# Substitutions in a nanobody against a Bacillaceae DUF1798 family protein

The target is a DUF1798 family protein from Bacillaceae: MNSQLANLIDQIYEEVLAKGLERFDNGNAIDKKSREGFEQVKVQTKHPFSLIDKWEEETLAAIPELPIYPNQVQNTKENMELLLLHSYYHDVKRKRFMELYHSIDYVMNQMKGKP

The starting nanobody, numbered sequentially along its chain: QVQLQESGGGLVQAGGSLRLSCAASGRSLSRYDMGWFRQAPGKEREFVTAISRLEGGTNYADSVKGRFTISRDNAKNTAYLQMNSLKPEDTAVYYCAGDKVTGFLHQDLIDYWGQGTQVTVSS

In silico complex, binder last:
Amino acid sequence: MNSQLANLIDQIYEEVLAKGLERFDNGNAIDKKSREGFEQVKVQTKHPFSLIDKWEEETLAAIPELPIYPNQVQNTKENMELLLLHSYYHDVKRKRFMELYHSIDYVMNQMKGKP
Amino acid sequence: QVQLQESGGGLVQAGGSLRLSCAASGRSLSRYDMGWFRQAPGKEREFVTAISRLEGGTNYADSVKGRFTISRDNAKNTAYLQMNSLKPEDTAVYYCAGDKVTGFLHQDLIDYWGQGTQVTVSS
């Protein structure tokens, strides 16, 4: 796995997973109907969404050299986007949030060659 | 990087119906909140309706509740606005809108817009 992709994975662990879990567990839920809430989520998700998009691009470009399939890339991108949004709105149970978390973690470990 | 294209606008008599379509390309619509806005001559663009990618569904402006219905068909990558019981006050350019961020869509914060389609309701 090339160093750019490894660095993107590290940034996703920090910016999507770690911060998302902290926000879910300890932050205040944002009201989906609030204009101010929509603006806050737009501002704060701009960077994490860009990391997710870049990760997808680099992973697909490297797919012949990775132990994962294109449908896993699509599913993981969707799970990261859902986890990120749920972290602001707290609109799922923690069990479901952690299912998304563990699904993402599993694929990232497969990319690194870890069980 | 979704691209949106509206169709289905036109001239209709008061009390009539139209169905607007918003075809998306570049990305799957299933990953976006979708909405419709409209702008009458000399007025600011205003929210009409939105449909969320998450549970919690749809929102409608009070002026269109019970008359307009938003829907989506993810297999066709298209959002729809069914407009019934049309009034002259509904005359406007109708814009399709989309954003990856879920929530109540506000025009000043939305990333993706179509070019607009004219709806004219004659009395």

All structures and outcomes are computed rather than measured, with each effect drawn from a comparison of predicted interfaces.

## Trial 1. Position 109

The substitution L to V at position 109, in the binder's CDR3 loop, greatly reduces predicted binding. In the starting design, L109 lies against target residues R35, F38 and E39, while its backbone forms a hydrogen bond to target K42. The valine variant cannot be placed reliably on the target. Valine is shorter and branches closer to the backbone, so it probably fails to cover the same patch. The starting sequence remains the working design.

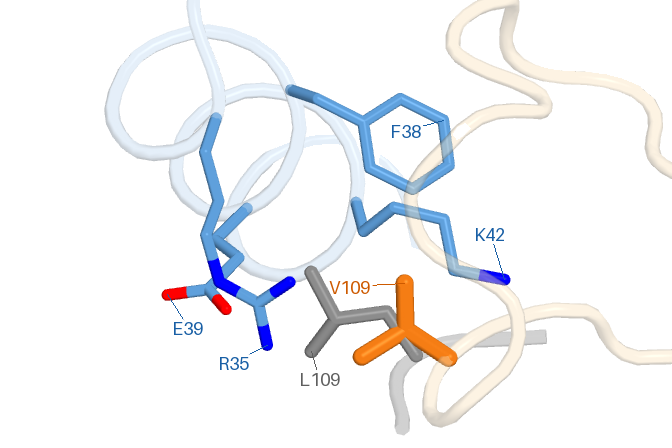
L to V at position 109, with the old side chain in gray, the new one in orange, and target R35, F38, E39 and K42 in blue. These views use one predicted model apiece and draw its polar contacts as dashes; the description keeps to bonds found in a majority of the models.

## Trial 2. Position 109

With L to K at position 109, predicted binding is again sharply reduced, and no dependable binding arrangement emerges. Lysine has the length that valine lacks, but it would bring a positive charge between target R35 and K42. Repulsion and the loss of leucine's branched nonpolar surface may outweigh any attraction to target E39.

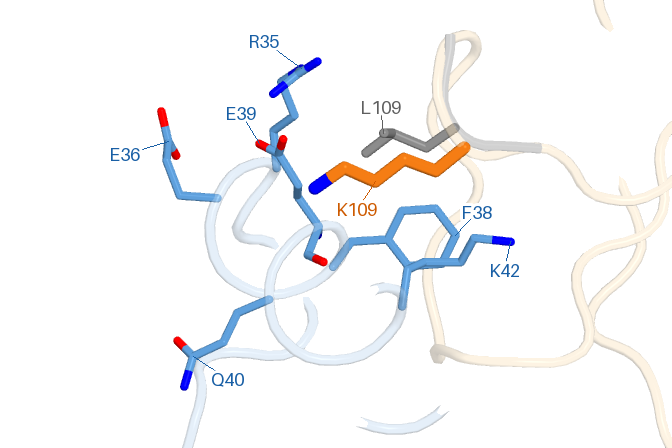
L to K at position 109, overlaid on the earlier design's pose, near target R35, F38, E39 and K42.

## Trial 3. Position 108

Changing D to N at position 108, also in CDR3, reduces predicted binding. Binder D108 forms a salt bridge with target R35, whereas the placement of the asparagine variant is uncertain. Because asparagine keeps nearly the same shape without the charge, the comparison suggests that the charge itself matters here.

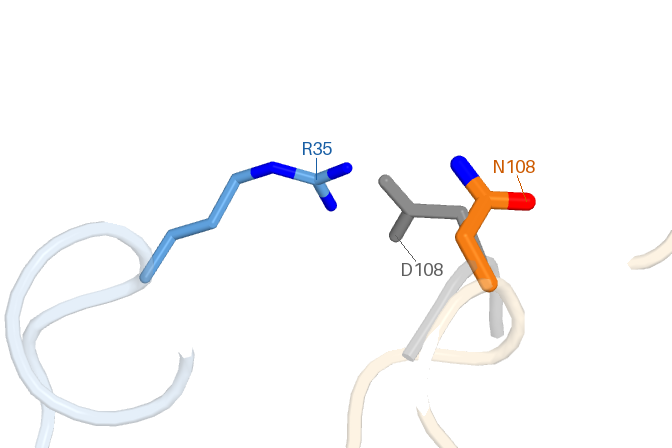
D to N at position 108, beside target R35.

## Trial 4. Position 109

Predicted binding is greatly reduced by L to P at position 109. Proline's compact ring cannot reach as far as leucine does across target R35, F38 and E39. It also restricts the backbone, which could disturb the hydrogen bond to target K42. Both explanations are inferences, since the modelled complex is too uncertain to show new contacts.

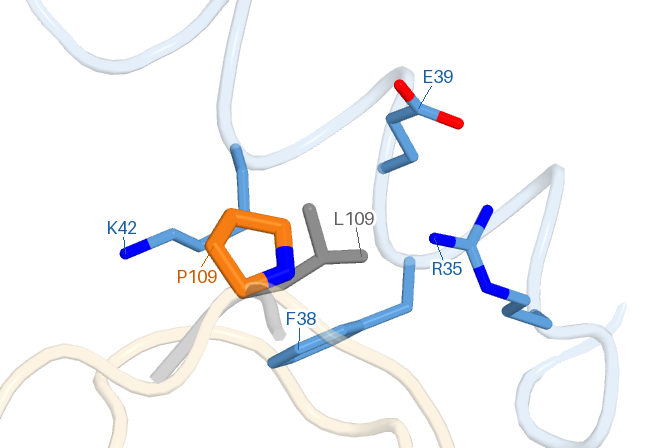
L to P at position 109, superimposed on the earlier design's pose, with target R35, F38, E39 and K42.

## Trial 5. Position 111

The CDR3 substitution D to Y at position 111 strongly reduces predicted binding. D111 is one of two binder aspartates that form salt bridges with target K42. Tyrosine removes that charge and adds a large ring, and the variant has no well-defined position on the target. This trial alone cannot separate the effect of charge from that of size.

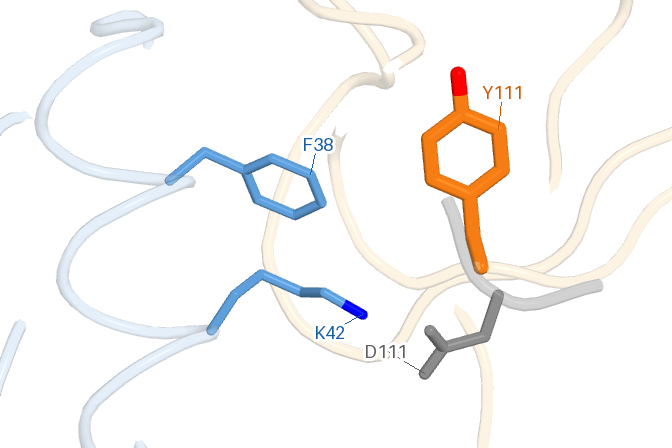
D to Y at position 111, laid over the earlier design's pose, near target F38 and K42.

## Trial 6. Position 99

With D to Q at position 99, in CDR3, predicted binding is reduced. Binder D99 rests against target F38 and K42 and supplies the other salt bridge to that lysine. Glutamine is longer and neutral, and its contacts cannot be assigned with confidence. The result suggests that a polar amide is an incomplete replacement for the carboxylate.

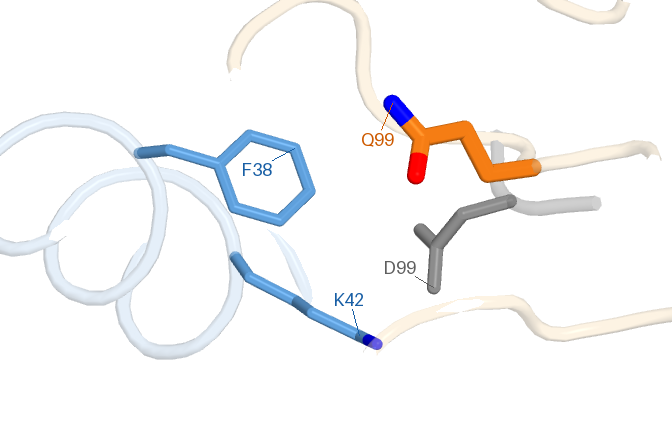
D to Q at position 99, with target F38 and K42.

## Trial 7. Position 106

Predicted binding is essentially unchanged by H to Y at position 106, in CDR3. Histidine lies against target R35 and F38. Tyrosine keeps both contacts, touches target S34, and forms hydrogen bonds to the backbone of target K33 and R35. These additions bring no clear advantage, so the useful feature may be the flat ring that both residues share. The working design keeps H106.

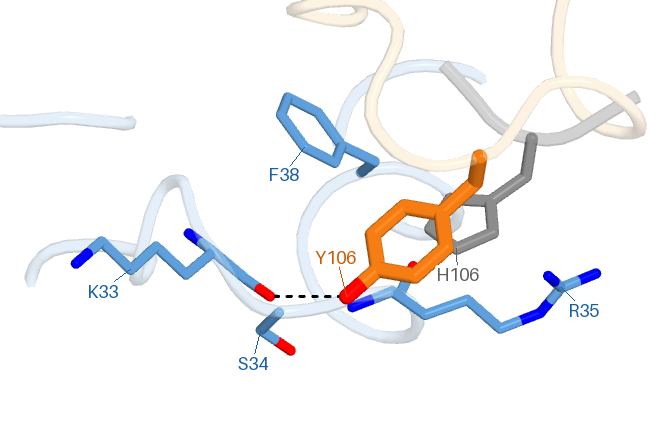
H to Y at position 106, alongside target K33, S34, R35 and F38.

## Trial 8. Position 109

The substitution L to I at position 109 reduces predicted binding. Isoleucine preserves the packing against target F38 and E39 and the backbone hydrogen bond to target K42, but loses contact with target R35. The two side chains are isomers, so shape is the likely cause: leucine, which branches farther from the backbone, seems to span this patch better.

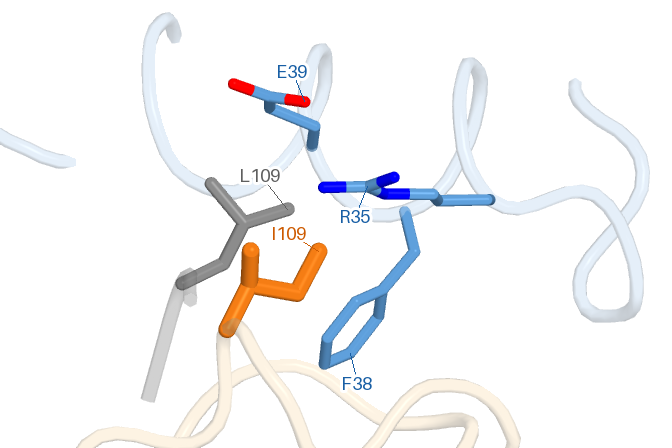
L to I at position 109, next to target R35, F38 and E39.

## Trial 9. Position 111

Changing D to T at position 111 leaves predicted binding about the same. A hydrogen bond to target K42 replaces the salt bridge, and elsewhere binder L54 gains contact with target H86. Set beside the tyrosine result, this suggests that position 111 can do without a charge if its side chain is small and still engages the lysine. The substitution is not carried forward.

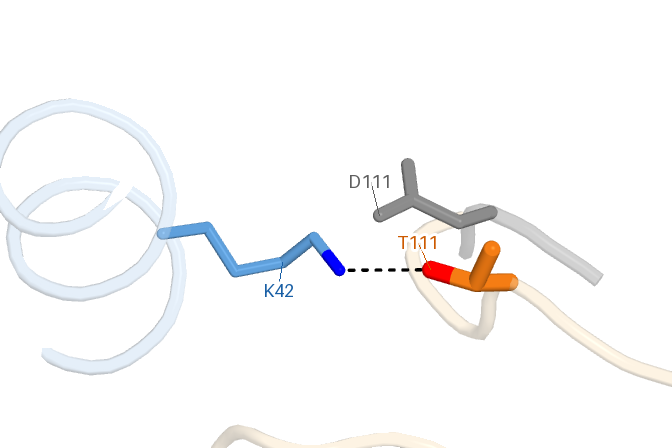
D to T at position 111, beside target K42.

## Trial 10. Position 108

Predicted binding is reduced with D to W at position 108. Tryptophan cannot reproduce the salt bridge to target R35, and the variant yields no trustworthy arrangement. Aromatic rings can stack against arginine, but nothing here indicates such compensation. Both neutral replacements fall short despite their different sizes, which points again to the lost charge.

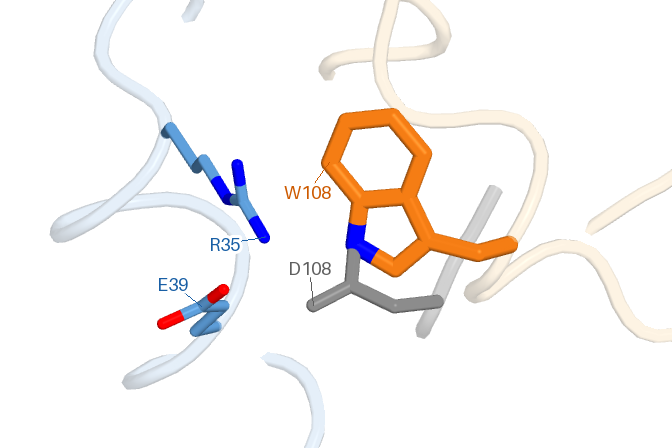
D to W at position 108, near target R35 and E39.

## Trial 11. Position 55

In CDR2, E to S at position 55 reduces predicted binding. The glutamate only grazes target K32, and serine makes no persistent contact with the target. So faint a contact does not explain the outcome, although a longer-range attraction to the target's basic residues may be lost.

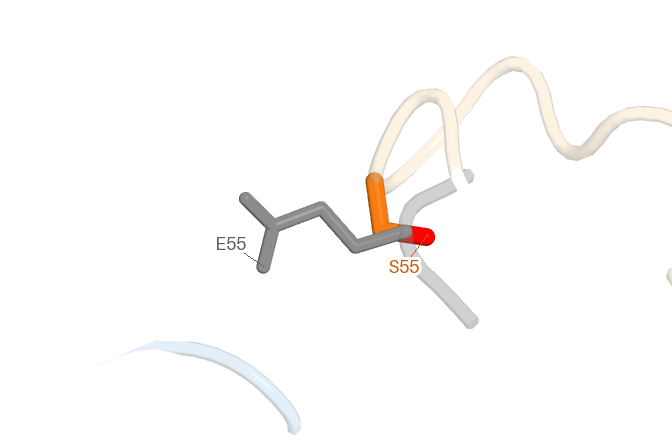
E to S at position 55, with no target residue near enough to be drawn.

## Trial 12. Position 99

A large reduction in predicted binding follows D to Y at position 99. The salt bridge to target K42 is no longer possible, and the binder's placement becomes unreliable. Although tyrosine could in principle pair with target F38, its ring may crowd the spot that the small aspartate occupies, compounding the loss of charge.

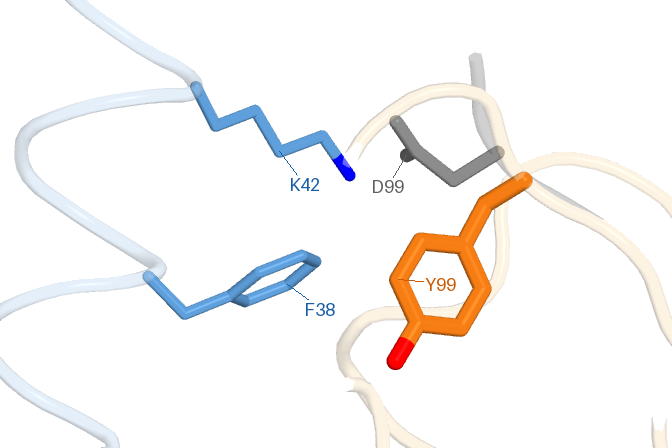
D to Y at position 99, next to target F38 and K42.

## Trial 13. Position 106

With H to E at position 106, predicted binding is greatly reduced. An acid might seem a natural partner for target R35, but glutamate lacks the ring that histidine lays against that residue and target F38. No convincing complex is obtained. Since tyrosine is tolerated, this position appears to depend on aromatic packing.

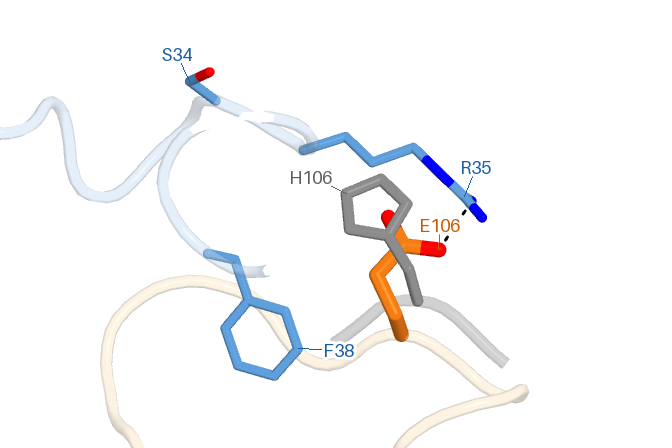
H to E at position 106, with target S34, R35 and F38.

## Trial 14. Position 109

The substitution L to Y at position 109 sharply reduces predicted binding and leaves the binding geometry unresolved. A broad, rigid ring probably fits poorly where leucine meets target R35, F38 and E39. Smaller, larger, charged and isomeric replacements all fare worse, which suggests a close match in shape. The working design is still the starting sequence.

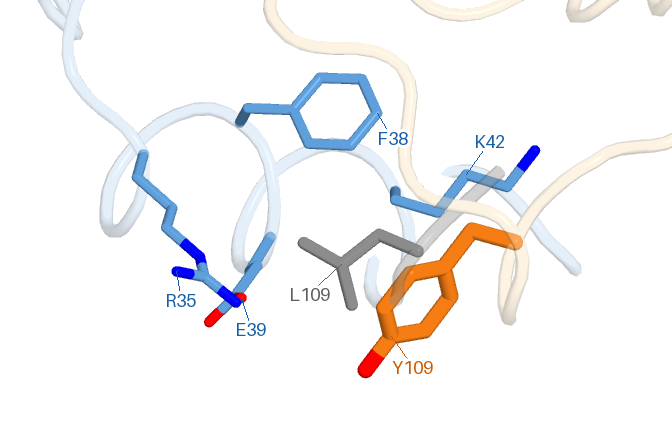
L to Y at position 109, among target R35, F38, E39 and K42.

## Trial 15. Position 31

In CDR1, R to S at position 31 improves predicted binding. The arginine's salt bridge with target E81 gives way to a hydrogen bond from serine, and neighbouring binder S30 gains a hydrogen bond to target E78.

Target E81 already pairs with binder R53 and K100 in the starting design, so another positive partner may add little, especially with target K77 nearby. A small hydroxyl side chain may let the loop settle more comfortably against this helix. The S31 variant becomes the working design.

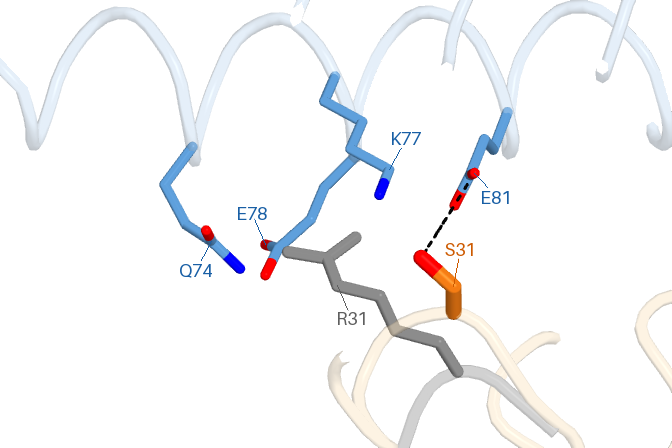
R to S at position 31, near target Q74, K77, E78 and E81.

## Trial 16. Position 99

Against the new working design, D to I at position 99 greatly reduces predicted binding. Isoleucine touches target F38 but gives up the salt bridge to target K42. Elsewhere, binder R53 gains packing against target E81, binder L109 trades contact with target R35 for E39, and binder L54 loses target Y89.

Every replacement tried at position 99 removes the charge and lowers predicted binding. The salt bridge therefore seems important, with polar glutamine a less costly substitute than tyrosine or isoleucine.

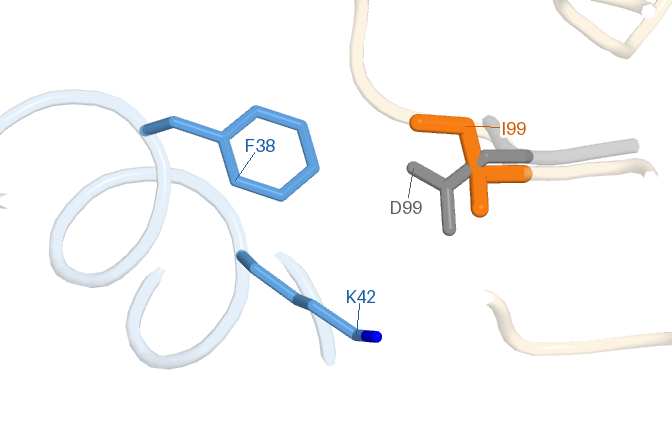
D to I at position 99, beside target F38 and K42.

## Trial 17. Position 103

Predicted binding is reduced by G to R at position 103, in CDR3. Glycine only brushes target K32 and F38, whereas arginine puts a positive charge close to that lysine. Repulsion is a plausible cause, as is the loss of glycine's flexibility.

Other contacts shift too, which complicates the interpretation. Binder S31 switches its hydrogen bond from target E81 to K77, binder S30 loses its bond to target E78, and binder R27 no longer sits near target K77. Binder L54 and L105 gain packing against target L82 and F38, respectively. The working design keeps G103.

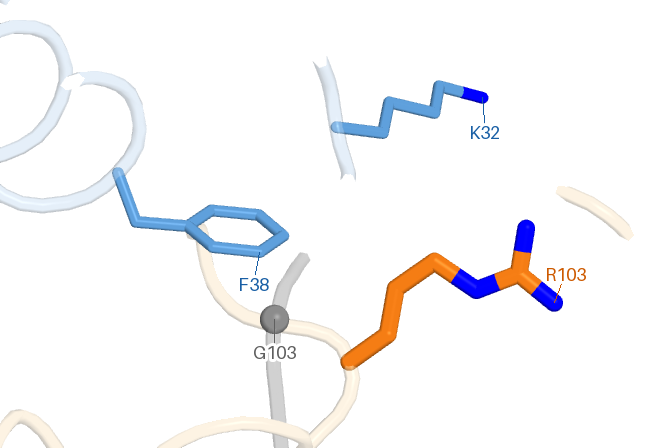
G to R at position 103, with target K32 and F38.

## Trial 18. Position 105

Changing L to A at position 105, in CDR3, improves predicted binding. In the working design, leucine leans on target K33, while alanine has no lasting contact with the target. The gains lie elsewhere: binder L54 now packs against target E78 and L82, and binder R27 is no longer close to the like charge of target K77. Binder S31 bonds to target K77 in place of E81, and binder S30 loses its bond to target E78.

Trimming the side chain may allow the whole binder to seat better. Several of these shifts also occur in trial 17, however, so they do not fully explain the improvement. A105 joins S31 in the working design.

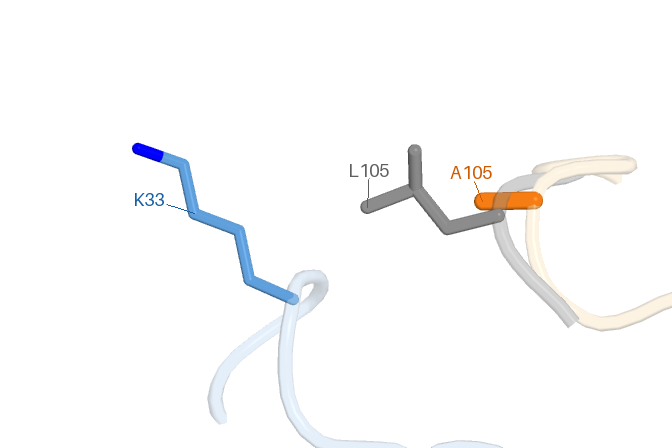
L to A at position 105, next to target K33.

## The resulting design

The best design combines R to S at position 31 with L to A at position 105, and its predicted binding is greatly improved over the start. Its interface is modelled with confidence, though actual binding is untested.

Its sequence is: QVQLQESGGGLVQAGGSLRLSCAASGRSLSSYDMGWFRQAPGKEREFVTAISRLEGGTNYADSVKGRFTISRDNAKNTAYLQMNSLKPEDTAVYYCAGDKVTGFAHQDLIDYWGQGTQVTVSS

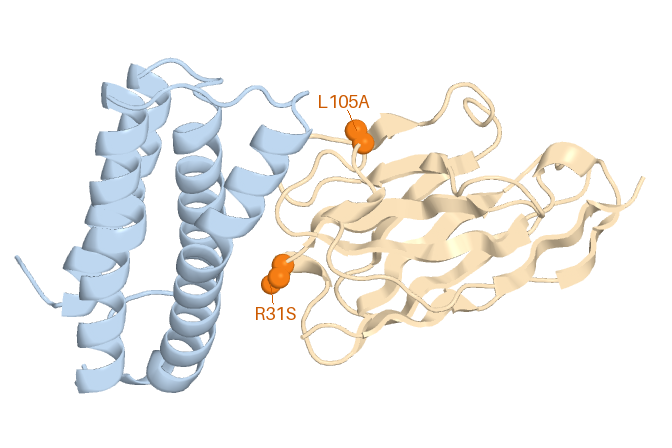
The whole final complex, with the target in pale blue, the binder in pale orange, and the side chains that differ from the start as orange spheres.

## What this target wants from a binder

The predictions favor a CDR3 that fits closely against the target helix bearing R35, F38, E39 and K42. On the binder, this means leucine at 109, a ring such as histidine or tyrosine at 106, and aspartates at 99 and 108 to pair with target K42 and R35, respectively. Position 111 accepts aspartate or threonine, both small polar partners for target K42.

Small side chains are favored at binder positions 31 (serine) and 105 (alanine), even at the cost of a direct salt bridge or packing contact. Glutamate is preferred to serine at 55, and in the final model it pairs with target R96. That model also places binder R53 and K100 against target E81, binder K100 against target D53 and F49, binder L54 against target E78, E81 and L82, and binder V101 against target F38, V41 and K42, although no trial varies these binder residues.

The predictions argue against reshaping binder L109, removing the charge at 99 or 108, placing a bulky ring at 99 or 111, exchanging the ring at 106 for an acid, or putting arginine at 103 beside target K32.